Target, 30S ribosomal protein S25 from Pyrodictiaceae: MSERSGHEYTAFIPESLYKRISREIRREKYVTPYMLSEKYDMTVSLAKQVLRRLEKEGIVELYAPNRRAPIYIVKEGK

Starting minibinder: HNALSELARAAASVRRLIGGIEEIVDAHRYLFDENDVSDRELLREERRLLRNARRAVASGDLRRIRRAKRVLKGFLHRLIERIIARHDAQQ

Predicted starting complex, target first:
Amino acid sequence: MSERSGHEYTAFIPESLYKRISREIRREKYVTPYMLSEKYDMTVSLAKQVLRRLEKEGIVELYAPNRRAPIYIVKEGK
Amino acid sequence: HNALSELARAAASVRRLIGGIEEIVDAHRYLFDENDVSDRELLREERRLLRNARRAVASGDLRRIRRAKRVLKGFLHRLIERIIARHDAQQ
């Protein structure tokens, strides 16, 4: 039994996990910090950082400016 | 392996989902039309699912809490898809 309840990334994300996220979200139409947080077991704060990095790299785009609940649309590689 | 710790983490996860869904609905409420049957059904479903999730957490039953987590995750996806569709229709 290798999986443990409550395991979370809080401070940083390994580059291998980041690359996996980058690849896997290309199958999605949209992504939110809550979706990343739940799927990859990270804090919402870290998920927001990951999404900002993905946006800077052109992989996602902020769909509608909503300061409380941002929604990102997956861009290139659809 | 601490069963109480596992329960606490699962409950916290469900509480985060509840709060996130509430925030998303509140932030995008302007996109929903209470005279639209589909929108009314979605918002009624939101209320029902959140109520059931809160009851699951209060029950202290790990299986119920994990089921609630799966249900809320599925609903979150449907909610975001509806928000995108409504926003696109306004463009």

All structures and binding effects here are computational predictions, not measurements.

## Mutant 1

Binder I84, in helix 3, packs against target Y30 and Y63 and makes a backbone hydrogen bond with Y63. Could I84->V boost binding?

Prediction: No, binding likely stays level, and the starting design remains the parent. Valine loses the hydrogen bond but reaches both tyrosines, so a smaller hydrophobic group seems sufficient.

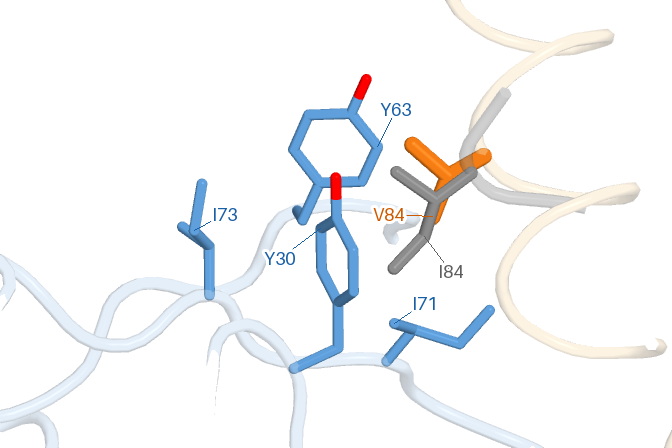
I84->V near target Y30 and Y63, with the old side chain gray, the new one orange and target residues blue. Throughout, dashed lines are the polar contacts of just the one model drawn; a bond that most other predictions lack is treated as absent in the text.

## Mutant 2

Binder E6, in helix 1, has no lasting target contact. What would you expect E6->R to do to binding?

Prediction: Probably nothing, and it is not kept. Arginine finds no steady partner either, which may be why reversing the charge matters little.

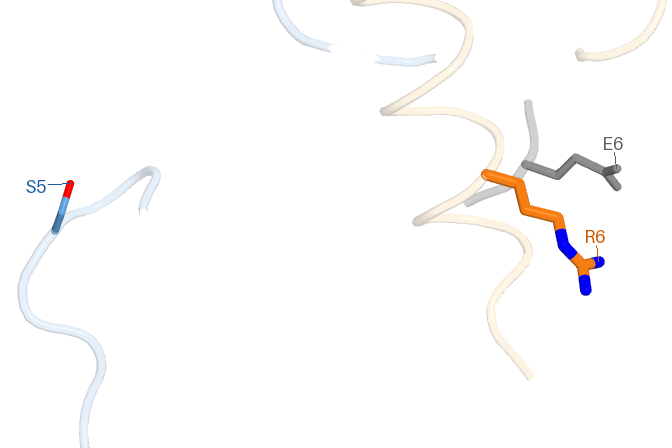
E6->R with target S5.

## Mutant 3

In binder helix 1, A27 makes a backbone hydrogen bond with target N66, and H28 rests against N66 and A69. Does A27->H with H28->L strengthen or weaken the complex?

Prediction: It weakens it, and both are dropped. No reliable binding arrangement emerges. Added bulk at 27 or lost polarity at 28 might disturb the fit against this target loop.

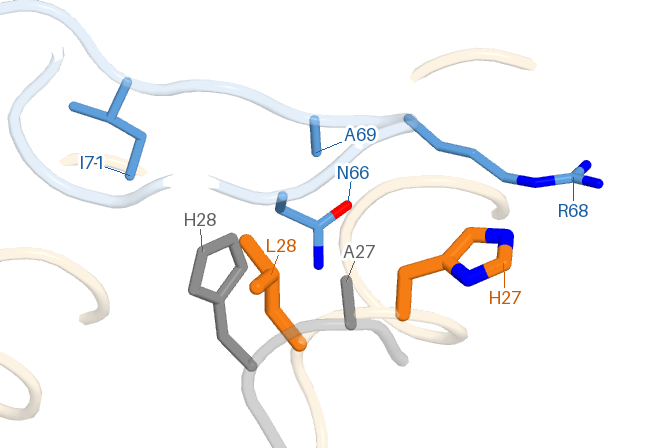
A27->H and H28->L near target N66, R68, A69 and I71.

## Mutant 4

Binder H87, in helix 3, lies against target Y63 and hydrogen-bonds to it. Could H87->K improve binding?

Prediction: No, it likely stays level, so H87 remains. Lysine packs against Y63 and A64, perhaps making up for the lost hydrogen bond.

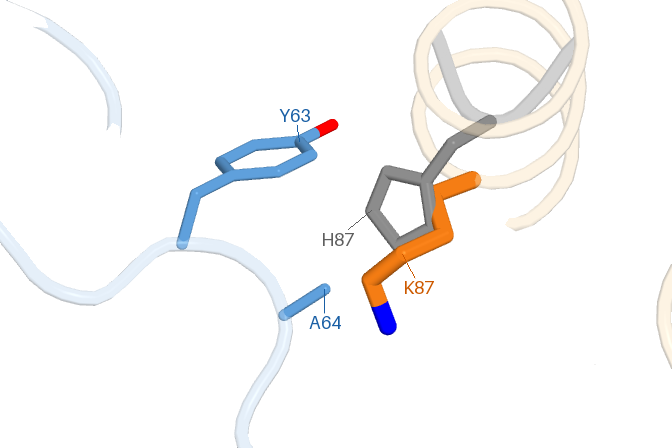
H87->K beside target Y63 and A64.

## Mutant 5

Binder R16, in helix 1, forms a salt bridge with target E38. What, if anything, would R16->I do to binding?

Prediction: Probably strengthen it greatly, and this mutant becomes the parent. Isoleucine packs against target Y34. Binder S13 loses its hydrogen bond to E38, while binder K73 and R9 gain salt bridges to target E38 and D41, respectively. A compact hydrophobic group plausibly suits the tyrosine ring better, with charge pairing supplied elsewhere.

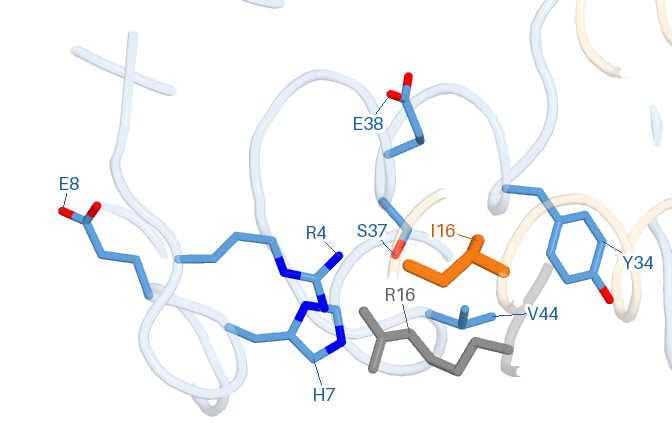
R16->I near target Y34, S37 and E38.

## Mutant 6

In the parent's helix 3, L76 grazes target M35, while H77 packs against and hydrogen-bonds to target Y30. Does L76->F with H77->N strengthen or weaken the complex?

Prediction: It does neither, and the parent stands. F76 reaches target Y34, while N77 gives up Y30 and only brushes M35. A gain and a loss may cancel.

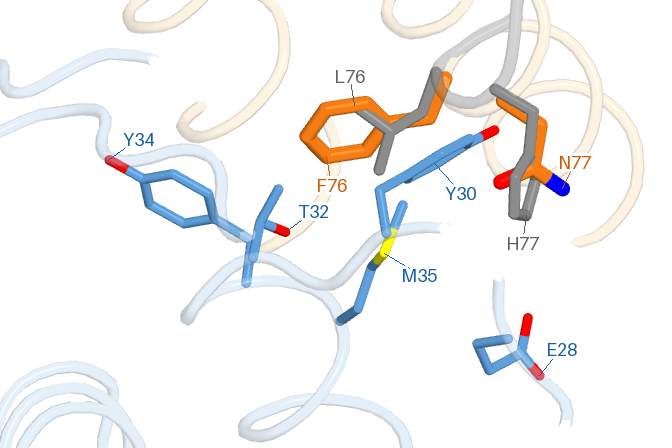
L76->F and H77->N near target Y30, T32, Y34 and M35.

## Mutant 7

Binder L17, in helix 1, has no consistent target contact in the parent. Could L17->W boost binding?

Prediction: No, it likely reduces binding sharply and is set aside. Tryptophan packs only against target E38. In these surroundings, its large ring may be unable to settle against a more hydrophobic surface.

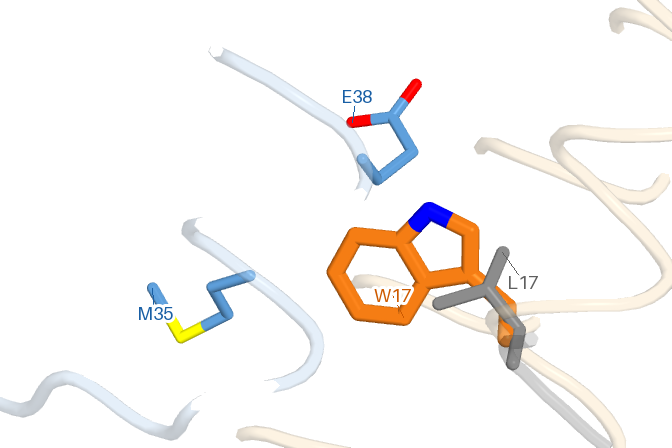
L17->W near target M35 and E38.

## Mutant 8

Binder L7, in helix 1, does not engage the target. What would you expect from L7->I?

Prediction: Probably no effect on binding, so L7 stays. The similarly sized isoleucine also makes no steady contact.

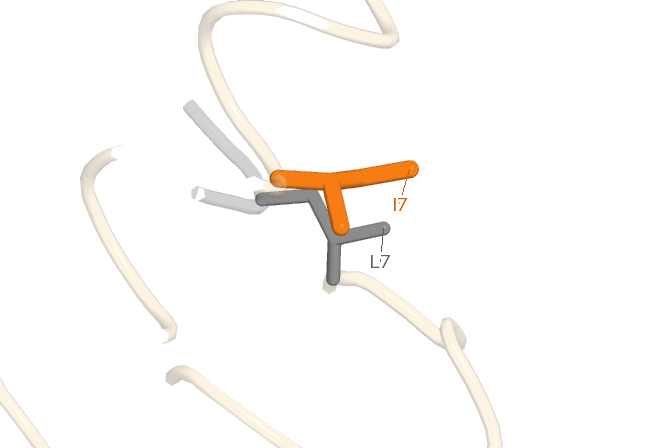
L7->I, with no target residue close enough to show.

## Mutant 9

Binder L17 still lacks a steady partner, and L76 only skims target M35. Does L17->W with L76->H strengthen or weaken the complex?

Prediction: It strengthens it, and both changes enter the parent. W17 now packs against target Y34, M35 and E38. H76 hydrogen-bonds to target T32 and packs against T32 and M35. Binder S13 regains its bond to E38, although the R9 and K73 salt bridges disappear.

Since tryptophan alone is predicted to hurt, histidine may help it settle by offering a polar ring suited to the threonine hydroxyl. L76->H is not tested alone, so the gain belongs to the pair.

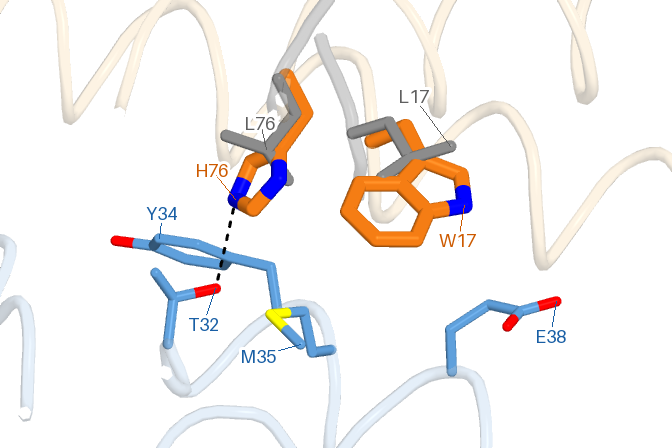
L17->W and L76->H near target T32, Y34, M35 and E38.

## Mutant 10

Binder A53 sits in helix 2, away from the target. Could A53->G improve binding?

Prediction: Yes, it likely does, and G53 is carried forward. Glycine makes no target contact either and usually destabilizes helices, so the contacts leave this gain unexplained.

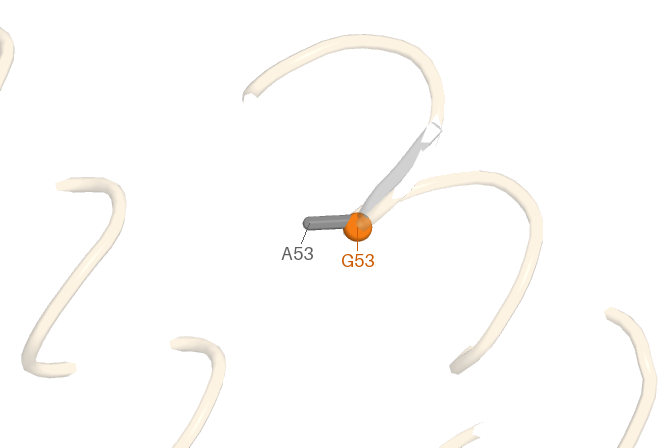
A53->G, with no target residue close enough to show.

## Mutant 11

Binder I16 now packs against target Y34, S37 and E38, while I84 lies against Y63 and makes a backbone hydrogen bond with it. What would I16->Y with I84->R do to binding?

Prediction: Probably weaken it greatly, and neither is kept. The binder shifts, with Y16 against target M35 and E38, and R84 packing on Y63 and bonding to its backbone. Binder W17 loses Y34, and S13 loses E38. Tyrosine may be too large for the site, but arginine could also be responsible.

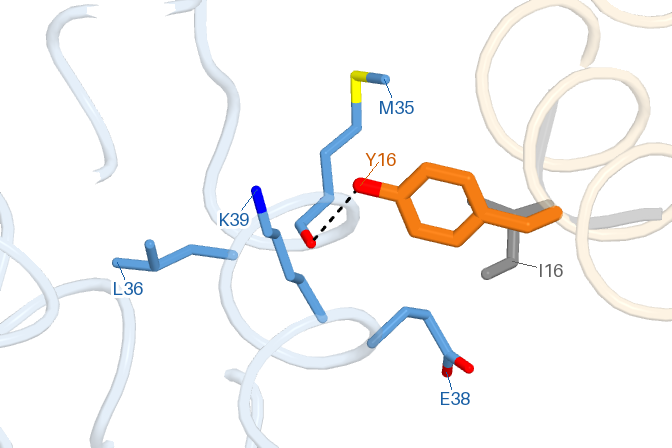
I16->Y near target M35, L36, E38 and K39, with the old binder laid onto the new pose.

## Mutant 12

Binder S38, in helix 2, has no stable target contact. Does S38->I strengthen or weaken the complex?

Prediction: It does neither and is left out. Isoleucine also sits away from the target, with no surface there to cover.

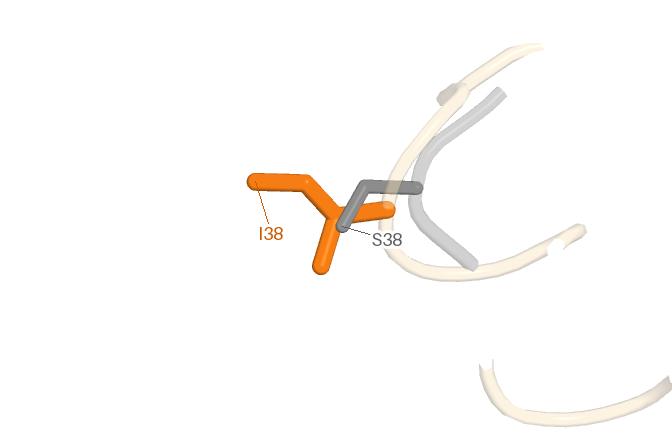
S38->I, with the old binder laid onto the new pose and no target residue nearby.

## Mutant 13

Binder I80, in helix 3, nestles among target Y30, T32 and I71. Could I80->Y boost binding?

Prediction: No, it likely reduces binding sharply, so I80 stays. Tyrosine touches the same residues, but binder H87 loses its hydrogen bond to target Y63, and binder E23 switches its salt bridge from target K48 to R68. The ring probably crowds the site and disturbs the wider fit.

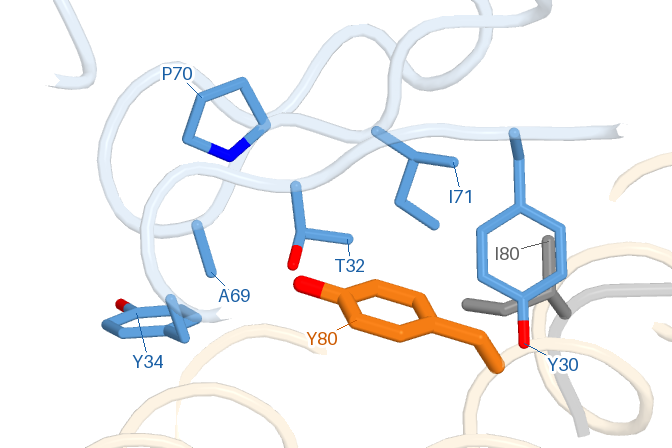
I80->Y among target Y30, T32 and I71.

## Mutant 14

Binder W17 covers target Y34, M35 and E38, while H76 contacts M35 and hydrogen-bonds to T32. What would you expect W17->L with H76->L to do?

Prediction: Probably weaken binding greatly, and the parent is retained. L17 touches only E38, and L76 scarcely reaches M35. Restoring the leucines removes both the broad ring packing and the bond to T32, supporting the value of the pair.

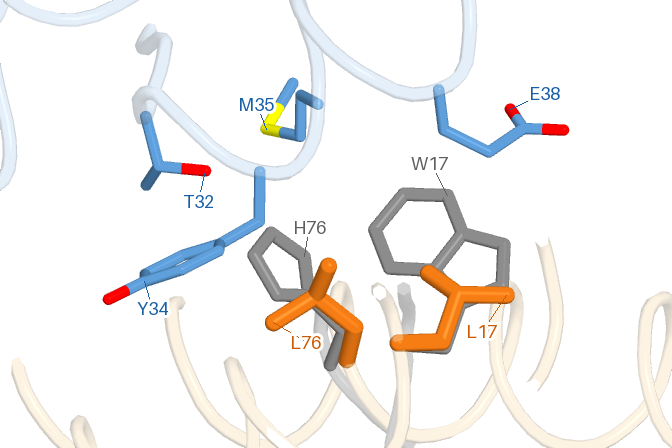
W17->L and H76->L near target T32, Y34, M35 and E38.

## Mutant 15

Binder I80 still packs against target Y30, T32 and I71. Does I80->V strengthen or weaken the complex?

Prediction: It does neither and is not adopted. Valine keeps Y30 and I71 but loses T32. Binder H77 loses its backbone hydrogen bond with Y30, while binder E81 and I84 gain packing there. The site seems to tolerate a little less bulk far more readily than a large ring.

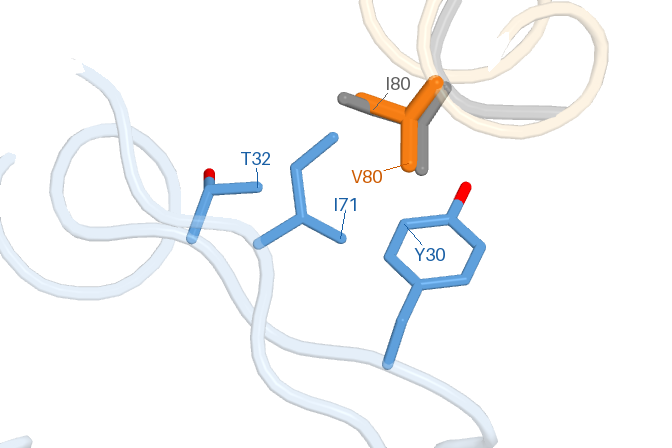
I80->V among target Y30, T32 and I71, with the old binder laid onto the new pose.

## Mutant 16

Binder F32 lies in a loop, clear of the target. Could F32->L improve binding?

Prediction: No, it likely stays level, and F32 remains. Leucine makes no contact either. Binder H87 loses its hydrogen bond to target Y63, again suggesting that this bond is dispensable.

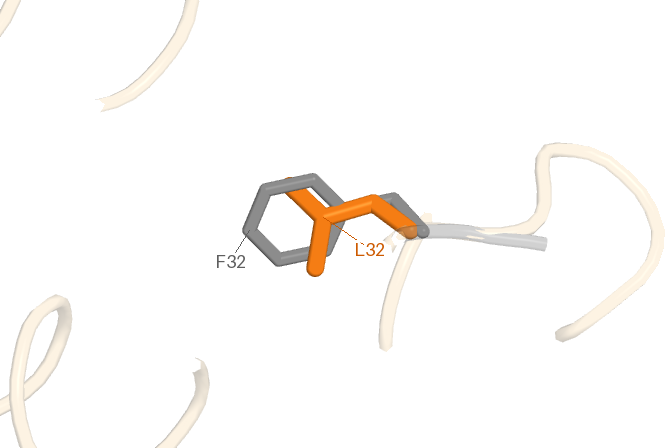
F32->L, with the old binder laid onto the new pose and no target residue nearby.

## Mutant 17

Binder S5, in helix 1, has no steady partner, while I83, in helix 3, packs against target I71. What would S5->E with I83->V do to binding?

Prediction: Probably nothing, and neither is kept. E5 stays unengaged, and binder H87 loses its bond to target Y63. Valine still meets I71, apparently preserving enough hydrophobic contact.

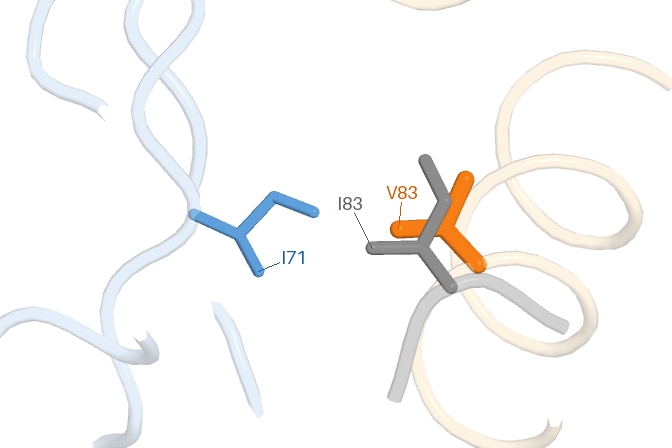
I83->V beside target I71.

## What the predictions favor

The best design is mutant 10, carrying R16->I, L17->W, A53->G and L76->H. It is predicted to bind far better than the start, with a confidently modelled interface.

Final sequence: HNALSELARAAASVRIWIGGIEEIVDAHRYLFDENDVSDRELLREERRLLRNGRRAVASGDLRRIRRAKRVLKGFHHRLIERIIARHDAQQ

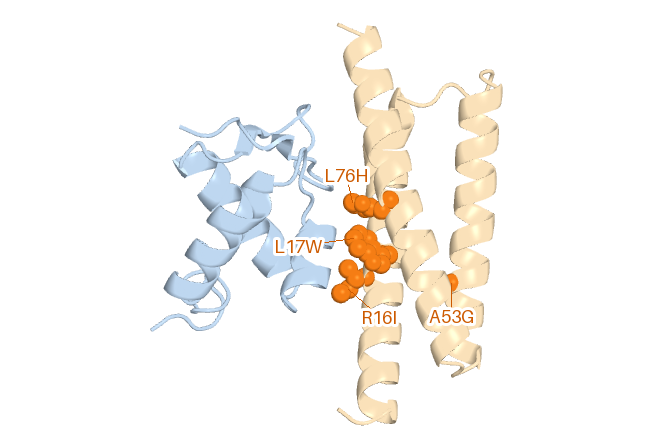
The final complex, with the target pale blue, the binder pale orange and changed side chains as orange spheres.

The predictions favor covering target Y34, M35 and E38 with a compact hydrophobic residue at binder position 16 and tryptophan at 17, accompanied by histidine at 76 to bond with target T32. Along binder helix 3, they favor modest aliphatic side chains at 80, 83 and 84 against target Y30, I71 and Y63. Valine is tolerated at each, as is lysine at 87. Glycine at 53 is favored for unclear reasons.

Polar contacts complete the modelled interface, though their individual worth is untested. Binder R9, E23 and D26 pair with target D41, K48 and R68, respectively, while binder S13, H77 and D88 hydrogen-bond to target E38, Y30 and Y63.

The predictions argue against arginine at binder position 16, tyrosine at 80, and tryptophan at 17 while 76 remains leucine. They also disfavor combining Y16 with R84, or replacing binder A27 and H28 with histidine and leucine beside the target's N66 loop.